Substitutions in a minibinder against SdhE

The starting design is a 68-residue minibinder that lays two helices across a mostly helical face of its target, the FAD assembly factor SdhE from unclassified Gammaproteobacteria.

Target sequence: MEEVSETRSQTELNRLRWRSRRGMAELDVLFVPFFEEAFDALNAEMKEVYARMLDEEDPELWSWFSEQSAPNDPQYRSLVSLMLSRVRPNDS

Starting design: SRIREEIRYLASIIMRLYSEIEELEEEVARSPSEEVLERLREDRRLYRYYMYYFRRYLREYMRERRLQ

Predicted complex (target, then binder):
């Protein structure tokens, strides 16, 4: 018997890991370590938000992470902010 | 732009270091040695070093693009 929803998502986790590597190095620095180090600690809602964000196009993602535009979805805004905080743009 | 290209260059180095660190961490888990531990320590230091410059260039890129 498969473990219900949590272990079934191991296949889904592998897909997310694969999709987190964008092939664009500047996005890879933001997505790859975040997925490996922070994704598991996200609540279920934000995990779903992360998974949906991976469907966005690389140019649009880059415009959000470089603050040239902002996503309309407030949850995307929150996630982008969280991911940027890990590269410590906050420079005390 | 030049800042964007510097960010891309730094990011490439960072991602290579990230991969090397993962490999070294697996080797430490299997068969630690002083040599491997020292290489891991050095790679982690370089990763932090290049991340520092990546953050600075990203911040500058954000600042310049806001003026448009």
């Amino acid at each position: 018997m498969e473990e219900v929803s949590e272990t079934r998502s191991q296949t889904e986790l592998n897909r997310l890991r694969w999709r987190s590597r964008r092939g664009m190095a500047e996005l890879d620095v933001l997505f790859v370590p975040f997925f490996e180090e922070a994704f598991d600690a996200l609540n279920a809602e934000m995990k779903e938000v992360y998974a949906r964000m991976l469907d966005e196009e690389d140019p649009e993602l880059w415009s959000w992470f470089s603050e040239q535009s902002a996503p309309n979805d407030p949850q995307y805004r929150s996630l982008v902010s969280l991911m940027l905080s890990r590269v410590r743009p906050n420079d005390s | 732009s030049r800042i964007r290209e510097e960010i891309r260059y730094l990011a490439s180095i960072i991602m290579r270091l990230y991969s090397e660190i993962e490999e070294l961490e697996e080797e430490v888990a299997r068969s630690p040695s002083e040599e491997v531990l020292e290489r891991l320590r050095e790679d982690r230091r370089l990763y932090r070093y290049y991340m520092y410059y990546f953050r600075r260039y990203l911040r500058e890129y954000m600042r310049e693009r806001r003026l448009q």

The binder's first helix runs along target residues Ala25 to Glu37. Its second shares target Val29 with the first and also reaches target Trp62, Glu67, Val87 and Arg88. All structures and changes in binding here are predictions, not measurements. Each step makes substitutions in the baseline, the best binder so far.

Step 1 changes Arg4 to Trp and Arg66 to Asn. Arg4 forms a salt bridge with target Glu26 and rests on target Trp62, while Arg66 pairs with target Glu67. Predicted binding is much weaker, and the variant cannot be placed reliably. Losing both charge pairs may be responsible.

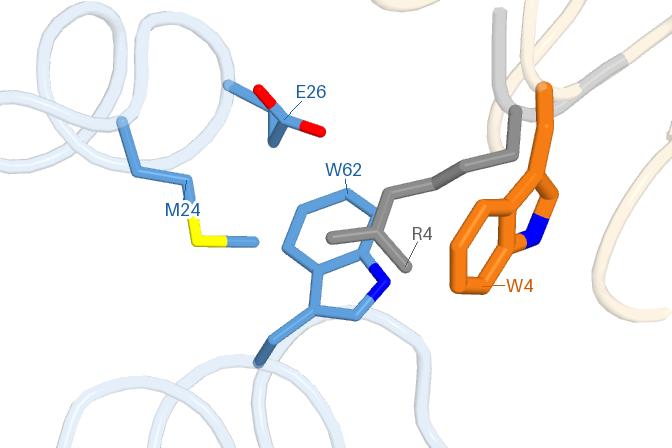
Arg4 to Trp near target Glu26 and Trp62, with the old side chain gray, the new one orange and target residues blue. Throughout, dashed lines are the polar contacts of just the one model drawn; the discussion ignores those that don't recur across predictions.

Step 2 takes Arg8 to Ile and Ile14 to Tyr. The original residues lie against target Glu26 and Val29, respectively. Computed binding drops sharply, leaving no dependable pose. Tyrosine may be too bulky beside Val29, though either substitution could be the cause.

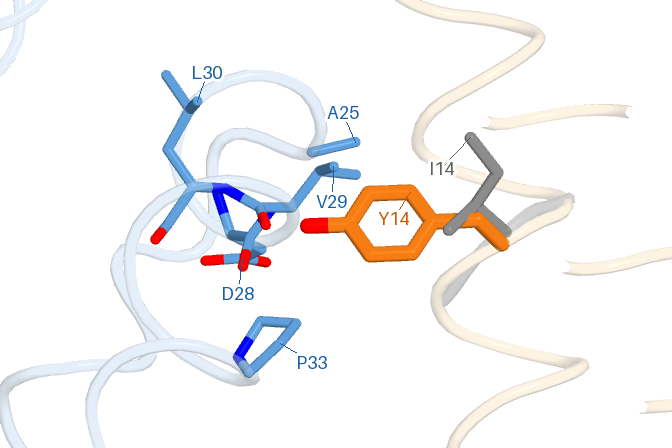
Ile14 to Tyr, overlaid on the baseline pose near target Val29.

In step 3, Arg4 to Met replaces the partner of target Glu26 and Trp62, and Tyr47 to Val replaces a ring that grazes target Pro33. Predicted binding is far weaker. With no trustworthy placement, contacts cannot show which change matters.

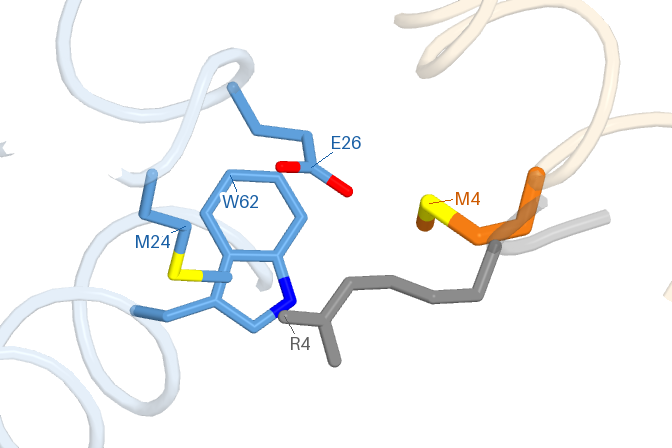
Arg4 to Met beside target Met24, Glu26 and Trp62.

Step 4 combines Phe54 to Tyr with Arg55 to Gln. Phe54 sits among target Glu26, Val29 and Val87, and Arg55 hydrogen bonds to the backbone of target Val87 and Arg88. Computed binding goes down steeply, and the pose becomes uncertain. Burying a hydroxyl among valines could be costly, as could losing the backbone bonds.

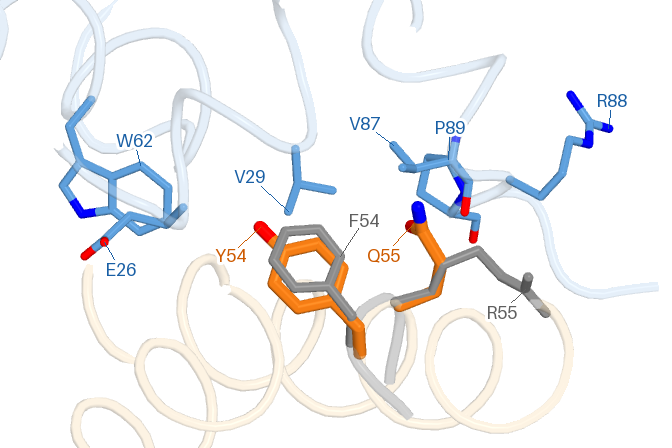
Phe54 to Tyr and Arg55 to Gln, overlaid on the baseline pose near target Val29, Val87 and Arg88.

Step 5 changes Leu58 to Arg, against target Trp62, and Arg66 to Gln, at the salt bridge with target Glu67. The result is much weaker predicted binding. Arg58 pairs with Glu67 and bonds to the backbone of target Phe65, Gln66 finds no lasting partner, and binder Met62 leaves target Ser66. The new polar contacts apparently cannot repay these losses, which include leucine's nonpolar fit against Trp62.

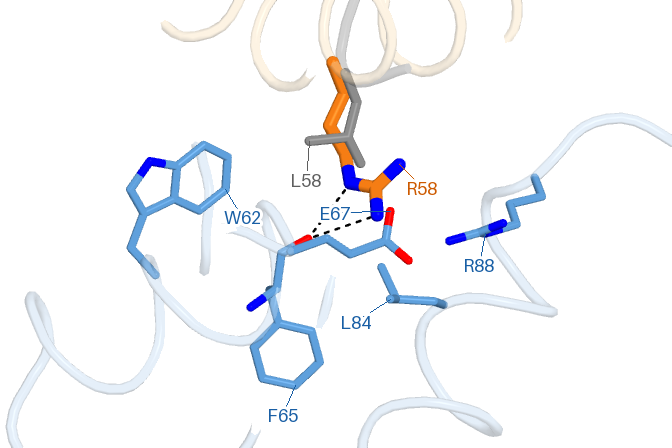
Leu58 to Arg among target Trp62, Phe65 and Glu67.

Step 6 takes Tyr18 to Trp and Arg55 to Glu. Tyr18 covers target Val32 and Pro33 and hydrogen bonds to target Glu37, while Arg55 holds the target backbone at Val87 and Arg88. Predicted binding is stronger, and both substitutions enter the baseline. Trp18 spreads over target Val32, Pro33, Glu36 and Glu37. Glu55 forms a salt bridge with target Arg88, although binder Arg59 now brings a like charge close to it. The broader ring, the charge pair or both may explain the gain.

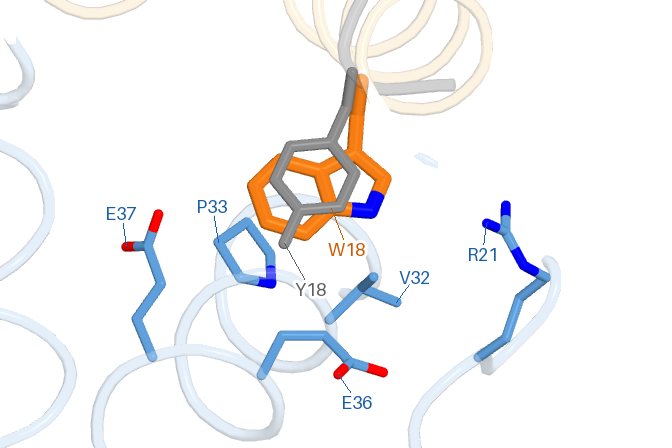
Tyr18 to Trp beside target Val32, Pro33, Glu36 and Glu37.

In step 7, Arg8 to Pro and Glu55 to His replace the salt bridge partners of target Glu26 and Arg88. Computed binding goes down. Both new residues keep contact without the charge pairing, and binder Arg4 loses target Glu26 and Trp62. Proline may also disturb the first helix, since it lacks the backbone NH that helices rely on.

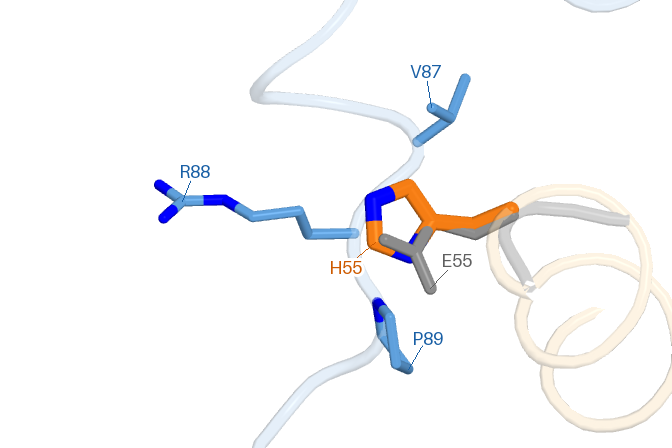
Glu55 to His beside target Val87, Arg88 and Pro89.

Step 8 changes Ser19 to Asp and Met62 to Ala. Ser19 just reaches target Arg21, and Met62 lies on target Ser66 and Glu67. Computed binding goes up, and both are carried forward. Asp19 makes a salt bridge with Arg21 and Ala62 still touches Glu67, while binder Glu55 stops resting on target Arg88. The new charge pair is a plausible source of the gain, though it is not tested alone.

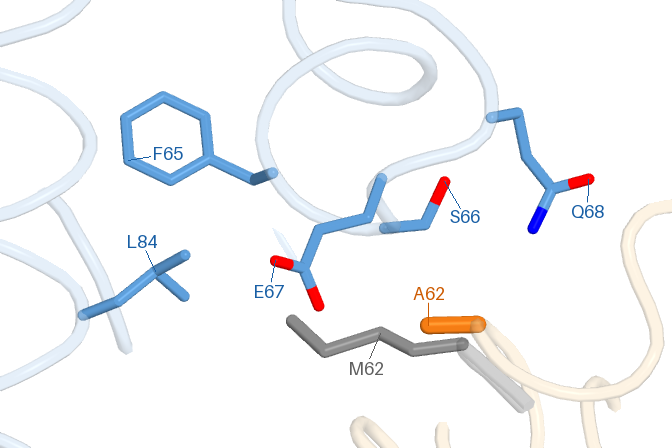
Met62 to Ala near target Ser66, Glu67 and Leu84.

Step 9 pairs Ala11 to Leu with Arg66 to His. Ala11 sits against target Ala25, and Arg66 by now has no consistent partner. Predicted binding is far weaker, with no reliable pose. A larger side chain at position 11 probably holds the binder and target helices apart.

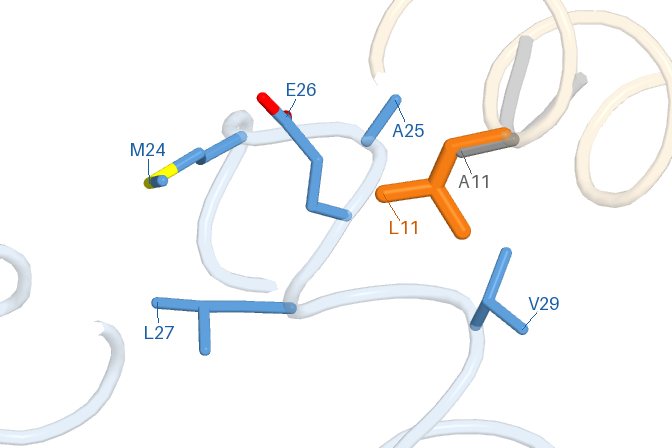
Ala11 to Leu, overlaid on the baseline pose near target Ala25.

Step 10 trims Arg8 to Gly and Tyr52 to Ala, where the old residues pair with target Glu26 and lean on target Pro89. Predicted binding is about the same, so the baseline stays. Gly8 only grazes Glu26 and Ala52 loses contact, while binder Arg4 settles against Glu26, perhaps compensating.

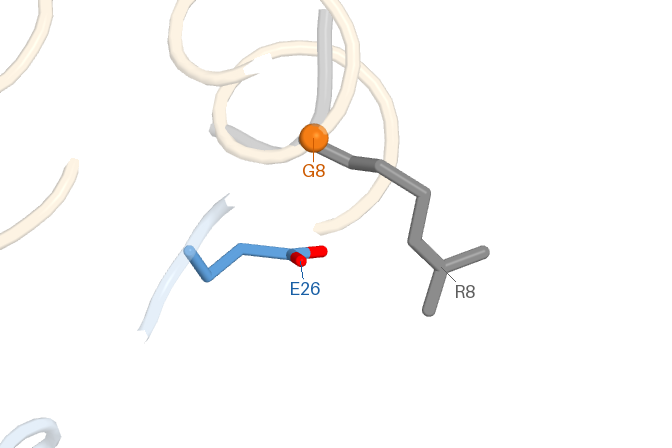
Arg8 to Gly beside target Glu26.

Step 11 enlarges Ser12 to Ile and Tyr47 to Trp, at positions that skim target Ala25 and Pro33. Computed binding hardly moves, and neither is kept. Ile12 remains marginal, Trp47 rests on Pro33, and binder Arg4 leans on target Glu26. These contacts may be offset as binder Arg8 loses its salt bridge and binder Tyr61 its packing against target Gln68.

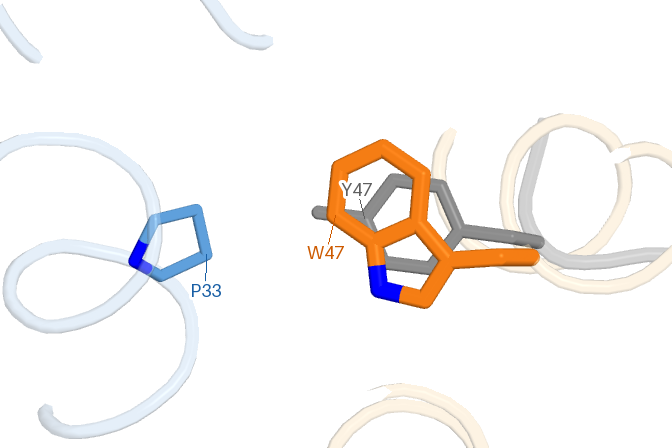
Tyr47 to Trp beside target Pro33.

Step 12 changes Ile7 to Arg and Ser12 to Gly. Ile7 lies against target Glu26, and Ser12 brushes target Ala25. Computed binding falls a long way. Arg7 pairs with Glu26 and touches target Trp62, but binder Arg4 loses both and binder Tyr61 loses Trp62. The new arginine seems to displace existing contacts, and glycine may loosen the helix.

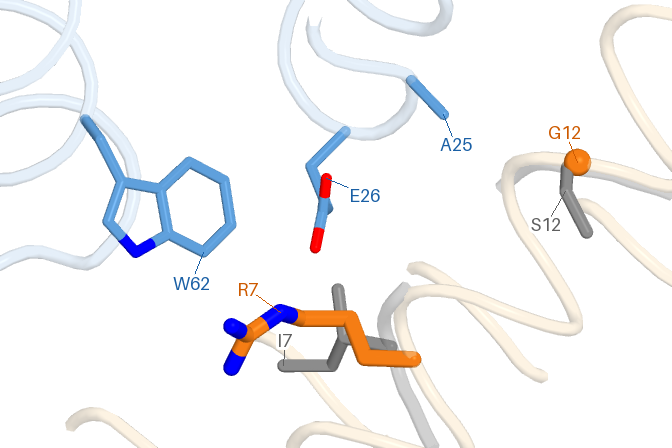
Ile7 to Arg and Ser12 to Gly near target Ala25, Glu26 and Trp62.

Step 13 takes Arg4 to Phe, beside target Glu26 and Trp62, and Arg48 to Lys, at a faint contact with target Asn90. Predicted binding is essentially unchanged, and the baseline stands. Phe4 touches both of arginine's partners, Lys48 has none, and binder Arg65 gains a hydrogen bond to target Gln68. Both salt bridges to Glu26 disappear, suggesting that this baseline can do without them.

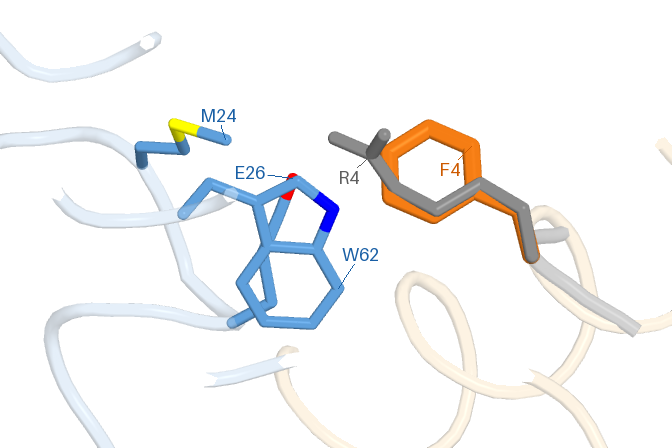
Arg4 to Phe beside target Met24, Glu26 and Trp62.

In step 14, Arg4 to Met accompanies Tyr61 to His. Arg4 engages target Glu26 and Trp62, and Tyr61 touches target Trp62, Ser66 and Gln68. Computed binding stays about level, and neither is adopted. Met4 keeps Trp62, while His61 only brushes Ser66 and Gln68. Since Met4 is tolerated here, the loss in step 3 may reflect Val47 or the earlier baseline.

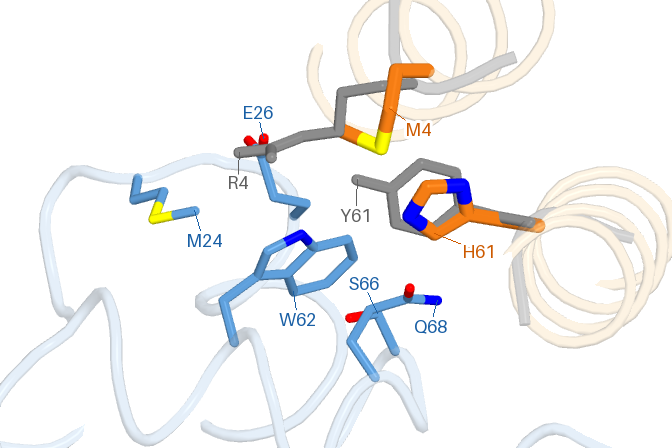
Tyr61 to His and Arg4 to Met near target Glu26, Trp62, Ser66 and Gln68.

Step 15 combines Arg48 to Lys with Ala62 to Met. Arg48 grazes target Asn90, and Ala62 touches target Glu67. There is little change in predicted binding, and the baseline is retained. Lys48 makes no lasting contact, while Met62 reaches target Ser66, Glu67 and Leu84. Restoring methionine at no clear cost points to Asp19 as the likelier contributor in step 8.

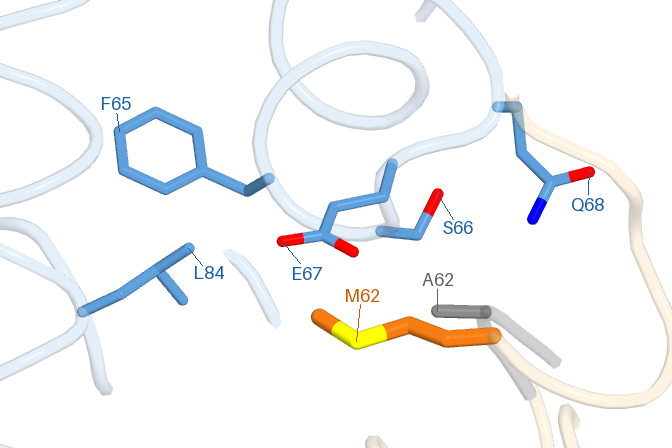
Ala62 to Met near target Ser66, Glu67 and Leu84.

Step 16 changes Ala11 to Tyr, against target Ala25, and Tyr52 to Ile, against target Pro89. Computed binding goes down heavily, and no convincing placement emerges. Position 52 accepts alanine in step 10, so crowding at position 11 is the likelier cause, as with leucine.

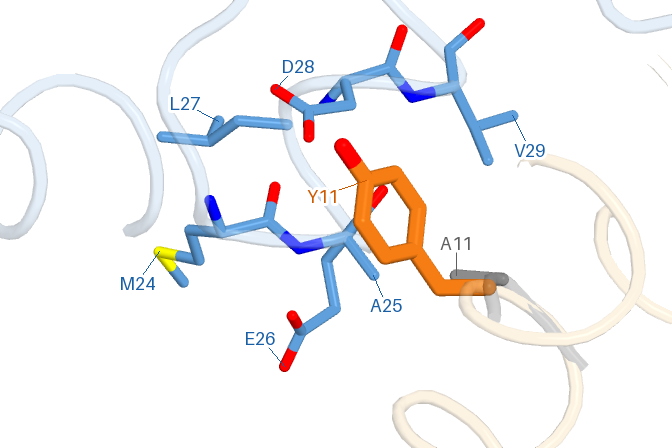
Ala11 to Tyr, overlaid on the baseline pose near target Ala25 and Val29.

Step 17 takes Met15 to Ile and Ala62 to Leu. Met15 stretches across target Asp28, Val29 and Val32, and Ala62 meets target Glu67. Predicted binding is weaker. Leu62 keeps Glu67, but Ile15 no longer reaches Val32. Position 62 accommodates both alanine and methionine, so the shorter, branched residue at 15 is the more probable cause.

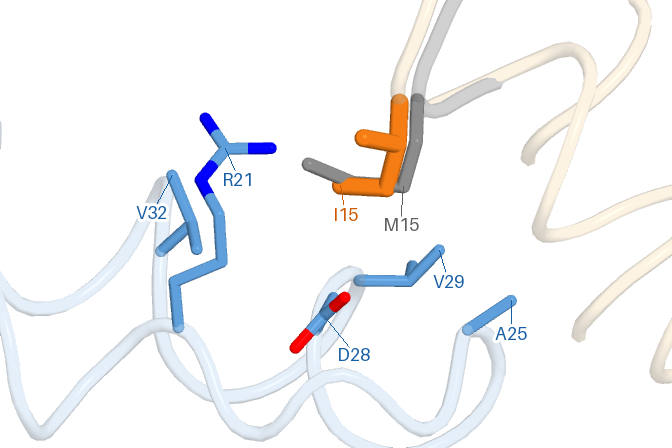
Met15 to Ile beside target Asp28, Val29 and Val32.

The best design is the baseline from step 8, carrying Tyr18 to Trp, Ser19 to Asp, Arg55 to Glu and Met62 to Ala. Its predicted binding is much stronger than that of the start, and its interface is modelled with confidence.

Final design: SRIREEIRYLASIIMRLWDEIEELEEEVARSPSEEVLERLREDRRLYRYYMYYFERYLREYARERRLQ

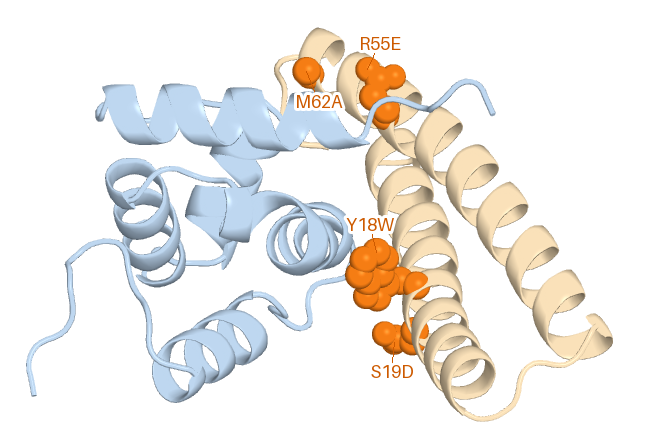
The final complex, with the target pale blue, the binder pale orange and side chains that differ from the start as orange spheres.

The predictions favor a nonpolar center, with binder Ile14, Met15, Met51 and Phe54 around target Val29 and binder Leu58 on target Trp62. Binder position 11 appears to need a small side chain opposite target Ala25, and position 15 a long, flexible one that reaches target Val32. Around this center they favor a broad aromatic ring at 18, an acid at 19 facing target Arg21, and glutamate at 55 beside target Val87, although its salt bridge to target Arg88 is not evident in the final model. Substitutions come in pairs throughout, so each preference is an inference.

Binder positions 4, 8, 52, 61 and 62 tolerate some change once the rest is in place. The predictions argue against bulk at 11 and, less certainly, against tyrosine at 14 or 54, arginine at 7 or 58, and proline in the first helix. An added salt bridge is not favored when it displaces existing packing on target Trp62.